Interviewer: The target is the HTH-type transcriptional activator hxlR from Flavobacteriales: MIALKRCQSQVGKKTIHSMENSTNPENECITYSEKSEKNYDALNTLQLISGKWKILIMKSIAKSCPKRFGELRKDMDSMSQGTLTTQLRELEENGLICRKIYAEVPPKVEYKLSNLGITLLPIISELGNWWQDYSLCIKNK

The starting design, our first template, is a 70-residue minibinder: SGNGIMYFAVLEEIEAIYLAGKYAEAERRFNELLALVQNDEDMSEKDKKAIIDDHRDLFDEFKRLDAAQQ

The two are predicted to dock like this:
């Protein structure tokens, strides 16, 4: 993560680690080290929510939980039924959403975030926050 | 456009037939639904498979839930 020091008065929000916990003169490199033995953990997380639609689907469900298939289709402007079905199955297979089925009149199927899916929402929100800061930095050029 | 057949809505109709006790009719219509999806020339094979697998899972679970409520 790169701090956007020339575009804002604040350093980026993440803790920056070095042996000295260095102050960051404009021309010095920022060293960031991860403690995990598995260097692909962040990439694997991004792959779970990759593509155009998965984040949008999760955020739609979070706004109004639970949601029916037709409601999700309306929220996802122009997405085909087949594409929505594919995305929902992948999210369910990865444990990020749950499907609830009701044998009633009229028949009903609803989707909700799993407990695991709920824990991913703050991470998604931070990605959005970073983008907002980045966009302001670029637009001010 | 999204003006094609809404396969999810067709499944809901089949499930209503099943709840009315017309089990053989519901099964026949379900097999027709799957054939209709398979023959849809406007969908990719990936999306056809996704709908077929999804609707098979949904109908099977629906039938289990209905039996448990008997």
């Amino acid at each position: 993560m790169i701090a956007l020091k020339r575009c804002q008065s604040q350093v980026g929000k993440k803790t920056i680690h070095s042996m000295e916990n260095s102050t960051n003169p404009e021309n010095e490199c920022i060293t960031y080290s991860e403690k995990s033995e598995k260097n692909y953990d962040a990439l694997n997380t991004l792959q779970l929510i990759s593509g155009k639609w998965k984040i949008l689907i999760m955020k739609s469900i979070a706004k109004s939980c639970p949601k029916r298939f037709g409601e999700l289709r309306k929220d996802m402007d122009s997405m085909s039924q087949g594409t929505l079905t594919t995305q929902l199955r992948e999210l369910e297979e990865n444990g990020l959403i749950c499907r609830k089925i009701y044998a009633e009149v009229p028949p009903k199927v609803e989707y909700k975030l799993s407990n695991l899916g709920i824990t991913l929402l703050p991470i998604i929100s931070e990605l959005g926050n970073w983008w907002q800061d980045y966009s302001l930095c670029i637009k001010n050029k | 456009s999204g003006n094609g057949i809404m396969y999810f809505a067709v499944l809901e109709e089949i499930e209503a037939i099943y709840l009315a006790g017309k089990y053989a009719e519901a099964e026949r219509r379900f097999n027709e639904l799957l054939a209709l999806v398979q023959n849809d020339e406007d969908m990719s094979e990936k999306d056809k498979k996704a709908i077929i697998d999804d609707h098979r899972d949904l109908f099977d679970e629906f039938k289990r839930l209905d039996a448990a409520q008997q």

What is the site like?

Designer: The target's helices supply F69, R73 and a polar stretch from Q81 to E90. Its strands add R99, I101, Y102 and V109, and its loops add R68, S80, A103, E104, V105 and P107. All structures and outcomes here are computed, not measured, and real binding may differ.

Interviewer: Is F8E expected to increase the binder's affinity for the target?

Designer: No; a decrease is expected. An aromatic ring in binder helix 1 becomes an acid. Neither the template nor the mutant can be placed reliably on the target, so contacts cannot explain the loss.

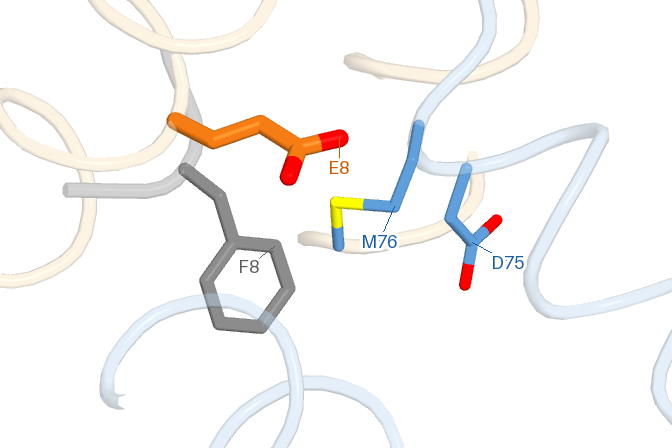
F8E near target D75 and M76, with the old binder laid onto the new pose; the old side chain is gray, the new one orange and target residues blue. In every panel, a dashed line is a polar contact in that particular model; the description keeps to bonds found in a majority of the models.

Interviewer: Do D47T, D54Y and F62V together help or hurt?

Designer: They are predicted to hurt. Binder helix 3 loses two negative charges and trades a phenylalanine for a smaller valine. The pose stays uncertain, and no single edit can take the blame.

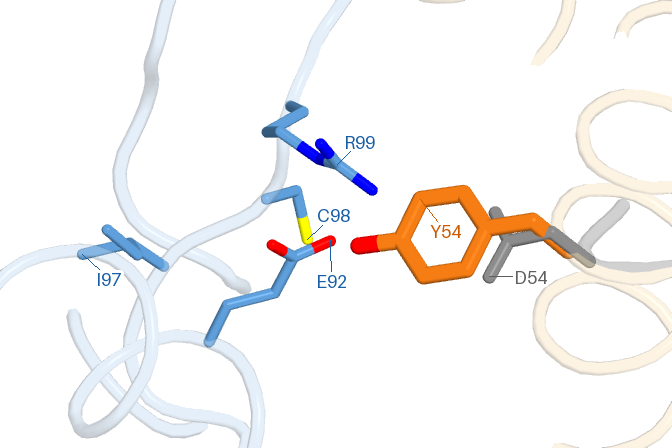
D54Y with target E92, I97, C98 and R99, the old binder laid onto the new pose.

Interviewer: Should I51T go into the affinity-maturation round?

Designer: Not on its own; it seems to undermine predicted binding. Threonine keeps isoleucine's branching in helix 3 but is smaller and more polar. Without a dependable pose, I cannot say which difference matters.

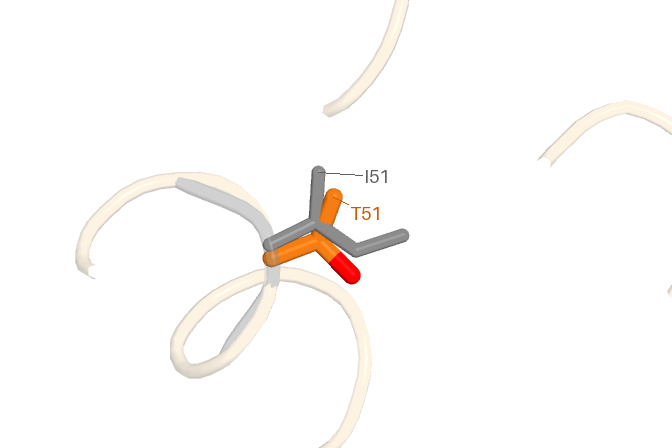
I51T, with the old binder laid onto the new pose.

Interviewer: Does the E61A mutant retain less affinity than the template?

Designer: Yes, it is predicted to retain less. Alanine suits a helix but gives up glutamate's charge and reach. What either residue would touch is unresolved.

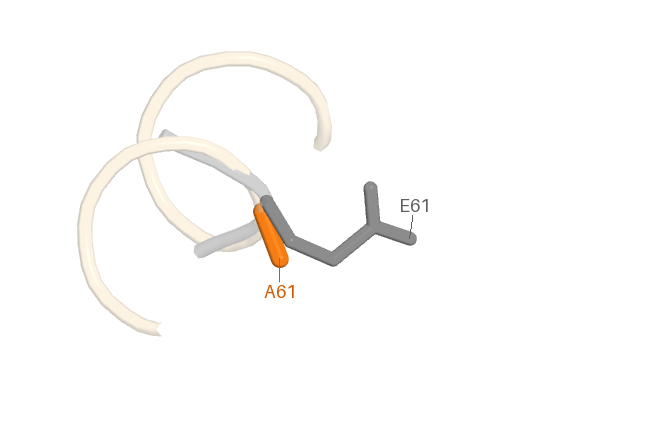
E61A, with the old binder overlaid on the new pose.

Interviewer: Are M6W, D47L and D57Q expected to raise affinity?

Designer: No; a drop is expected. A binder loop gains a bulky ring, and helix 3 loses two acids. The added hydrophobic surface does not settle the binder on the target.

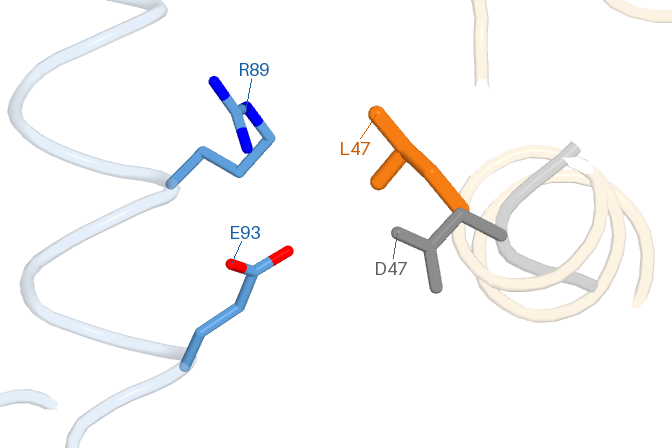
D47L with target R89 and E93, the old binder laid onto the new pose.

Interviewer: Do Y7L, A16I and I51L help or hurt?

Designer: They hurt, by the prediction. Helix 1 loses an aromatic ring and gains bulk at position 16, while position 51 changes only in shape. There are no trustworthy contacts to separate these effects.

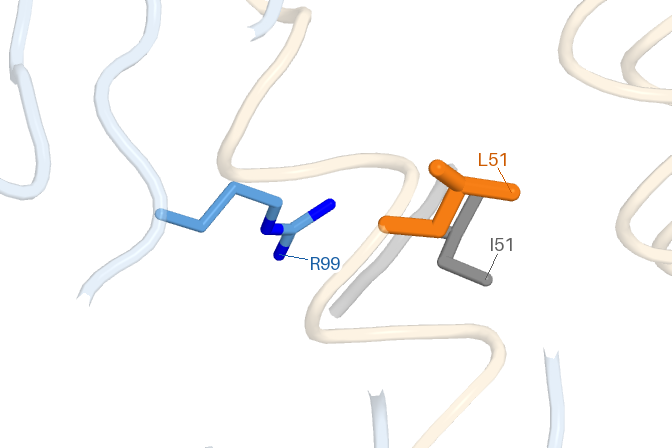
I51L with target R99, the old binder overlaid on the new pose.

Interviewer: Should F8I, D53N and L58I go forward for maturation?

Designer: No; together they seem to weaken modelled binding. Two helical positions receive isoleucine, whose branch lies close to the backbone, and an acid becomes an amide. The placement remains too uncertain to suggest a cause.

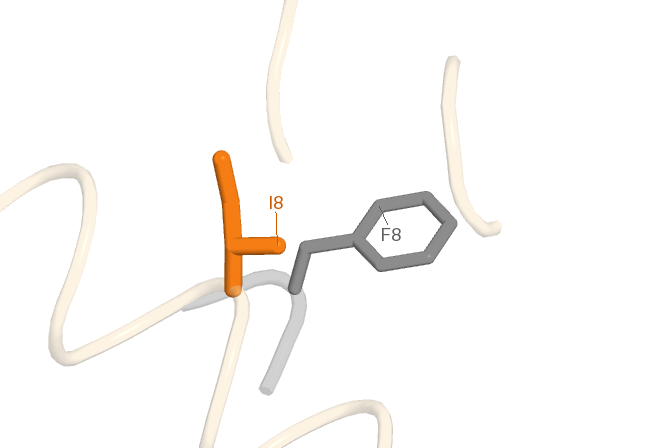
F8I, with the old binder laid onto the new pose.

Interviewer: Does the D53E mutant hold less affinity than the template?

Designer: Yes, its computed affinity is lower. The edit keeps the charge in helix 3 and lengthens the side chain by one carbon. No reliable contact accounts for the result.

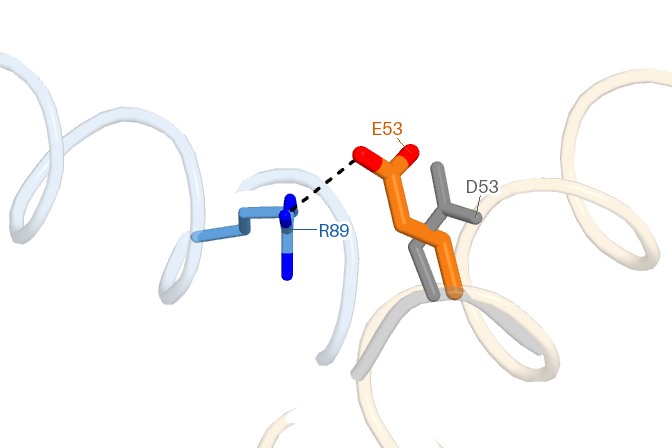
D53E beside target R89.

Interviewer: Is G2N expected to increase affinity?

Designer: No; it is expected to fall. Asparagine allows less backbone freedom than glycine in the binder's opening loop, but with no settled pose the cause is unknown.

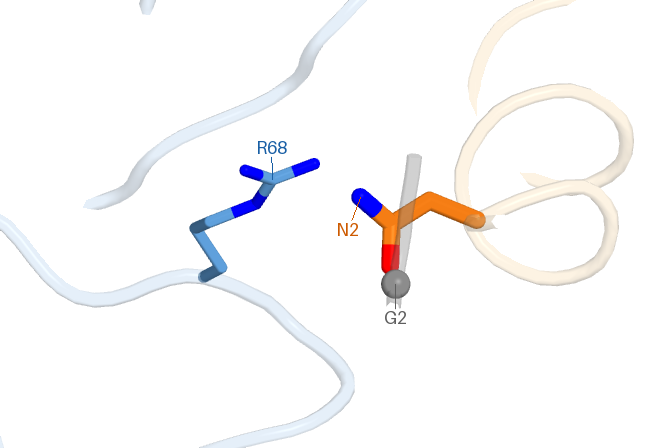
G2N with target R68, the old binder laid onto the new pose.

Interviewer: Does F8L help or hurt?

Designer: It is predicted to hurt. Leucine keeps position 8 hydrophobic without the ring, yet like glutamate it falls behind phenylalanine in this template. Again the pose is too doubtful to say why.

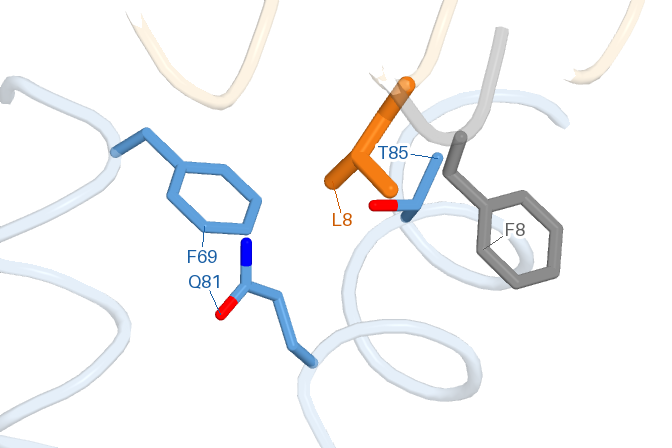
F8L with target F69, Q81 and T85, the old binder overlaid on the new pose.

Interviewer: Should K46L, E61D and L65S enter the maturation round?

Designer: No; they appear to undermine predicted binding. Helix 3 loses a positive charge, has an acid shortened and trades a leucine for a small polar residue. Contacts offer no explanation, and the starting design remains the template.

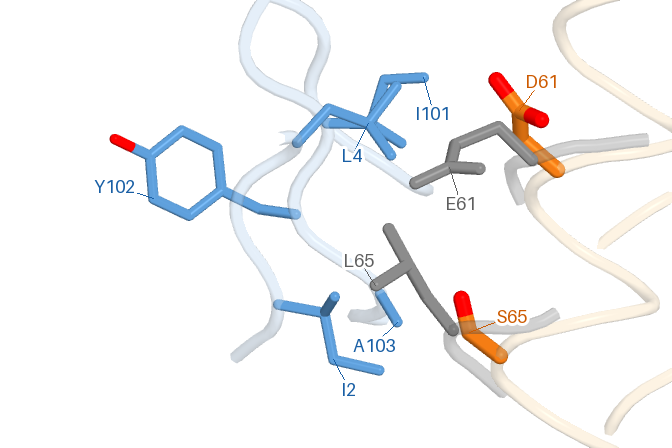
L65S and E61D with target I2, L4, I101, Y102 and A103.

Interviewer: Does the D66V mutant retain less affinity than the template?

Designer: No, it is predicted to hold far more, and it becomes the template. The binder now has a well-defined pose, with helices 1 and 3 against the target. V66 itself only grazes target A103, so direct packing hardly explains so large a gain. Removing an acid may spare the binder repulsion from target E104, or the cost of bringing a charge near a largely nonpolar loop, but that is inference.

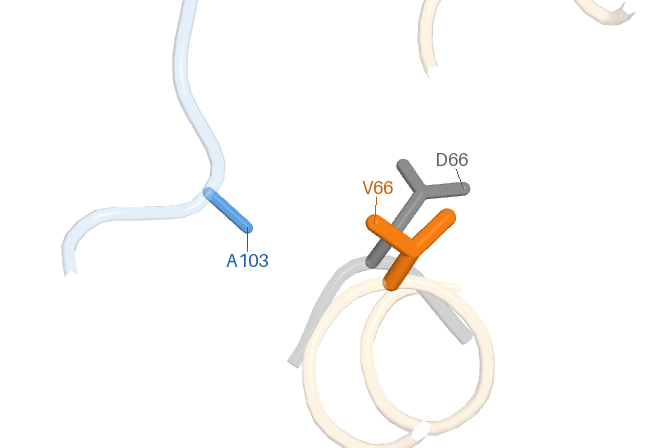
D66V beside target A103.

Interviewer: Are L19Y, I51T and L58I expected to increase affinity?

Designer: Yes, an increase is expected, and all three join the template. Binder L19 lies against target A103, E104 and P107; the larger tyrosine keeps A103 and E104 and reaches V105 in place of P107. Binder I51 rests on target Q81, G82 and T85, whereas T51 only brushes G82 and T85. I58 keeps leucine's contacts with target R99 and I101 but loses V109.

Elsewhere, binder D47 gains a hydrogen bond to the backbone of target T83, binder F62 shifts from target I101 to Y102, and binder L65 meets target A103. Perhaps tyrosine covers the loop better while threonine lets helix 3 settle. No edit earns the credit alone, and context seems to matter: in the starting design, both I51T and a mutant containing L58I fare worse.

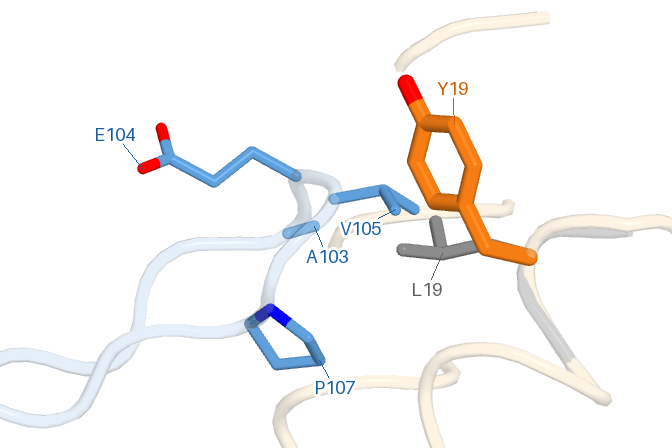
L19Y with target A103, E104, V105 and P107.

Interviewer: Do Y19Q, D57A and F62R help or hurt?

Designer: They are predicted to hurt badly, so the template stays. In the template, binder Y19 covers target A103, E104 and V105, binder F62 sits against target Y102, A103 and P107, and binder D57 forms a salt bridge with target R89. The mutant no longer has a reliable pose. Swapping both rings for polar side chains while removing the salt bridge probably strips away important anchors, though their shares cannot be separated.

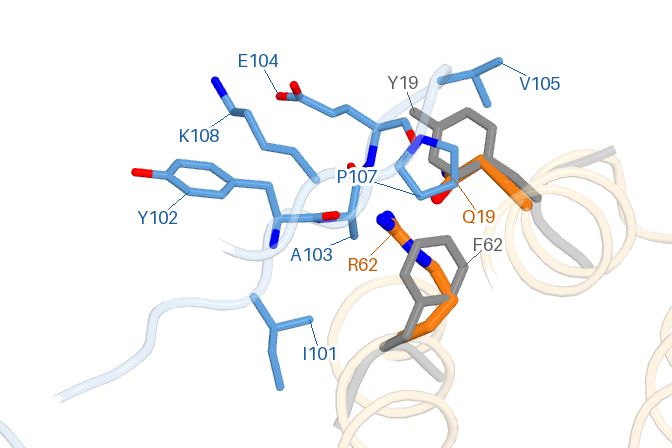
F62R and Y19Q with target I101 to V105, P107 and K108, the mutant laid onto the earlier design's pose.

Interviewer: Should M6D, F8Q and E15M go into the maturation round?

Designer: Yes; they seem to boost predicted binding, and the template takes all three. Binder M6 leans on target R73 and Q81, which D6 only skims. Q8 keeps phenylalanine's contact with target F69 but loses V109. M15 lies against target P107, as E15 does. Meanwhile binder I58 picks up target V109 and binder F62 regains target I101, while binder L65 leaves target A103.

Methionine plausibly suits a nonpolar proline ring better than glutamate does. D6 may also benefit from the positive charge of target R73, although no salt bridge appears. Neither idea is tested alone.

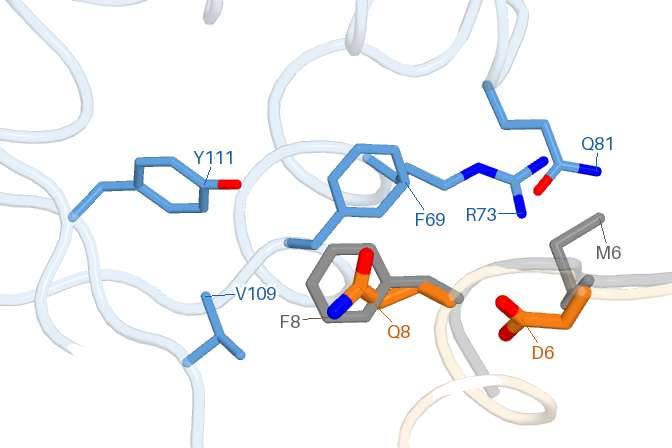
F8Q and M6D with target F69, R73, Q81, V109 and Y111.

Interviewer: Does the mutant with K46H, D53Y and L65W retain less affinity than the template?

Designer: Yes, far less by the prediction, and the template is kept. Binder K46 rests on target T86 and forms a salt bridge with E90; the shorter, mostly neutral histidine loses the bridge and scarcely reaches T86. Binder D53 lightly touches target R89, while Y53 finds no lasting partner. Binder L65 fits against target I101, but the bulky W65 only brushes A103. A new salt bridge from binder D57 to target R99 apparently cannot offset these combined losses.

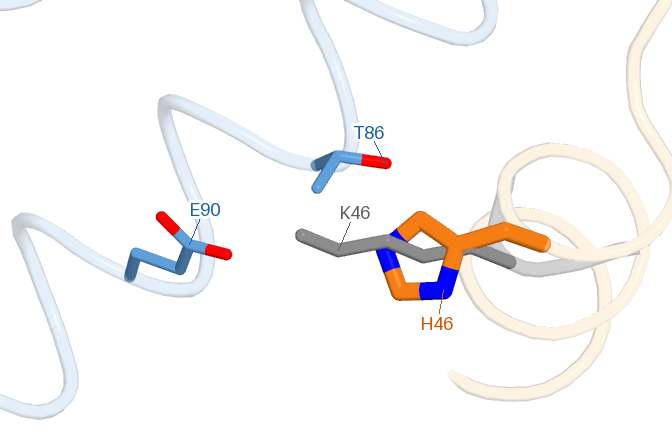
K46H with target T86 and E90.

Interviewer: Which design comes out best overall?

Designer: The one carrying M6D, F8Q, E15M, L19Y, I51T, L58I and D66V. It has a confidently modelled interface and is predicted to bind far better than the start: SGNGIDYQAVLEEIMAIYYAGKYAEAERRFNELLALVQNDEDMSEKDKKATIDDHRDIFDEFKRLVAAQQ

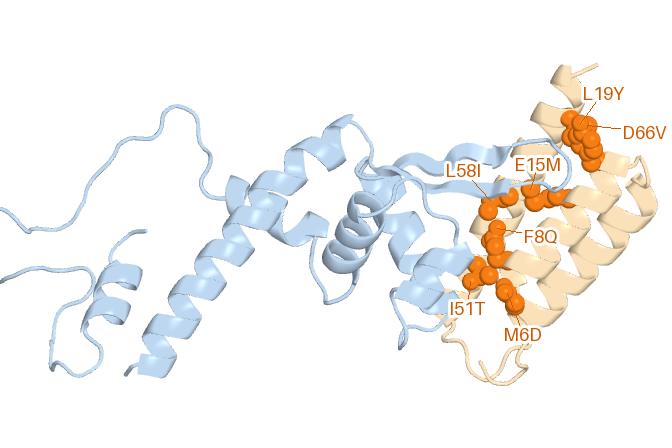
The whole final complex, with the target pale blue, the binder pale orange and side chains that differ from the start as orange spheres.

Interviewer: What does this target want from a binder?

Designer: The predictions favor hydrophobic and aromatic cover for the target's strands and the loop between them. Binder I58, F62 and L65 gather on target I101, binder M15 and A16 meet target P107, and binder Y19 spans target A103 to V105. At binder position 66 they favor valine over aspartate, the one gain traced to a single edit.

On the polar side, they favor complementary charges: binder K46 for target E90, binder D54 for target R89 and R99, binder D57 for target R89, and binder E12 for target R68. Binder D47 hydrogen-bonds to target T83 and T86, and the backbone at binder I5 and Y7 holds target Q81.

They disfavor mutants that trade the binder's rings at 19 and 62 for polar residues while removing D57, or that replace K46 while adding bulk at 53 and 65. Those warnings come from grouped edits, so they apply most firmly to the combinations.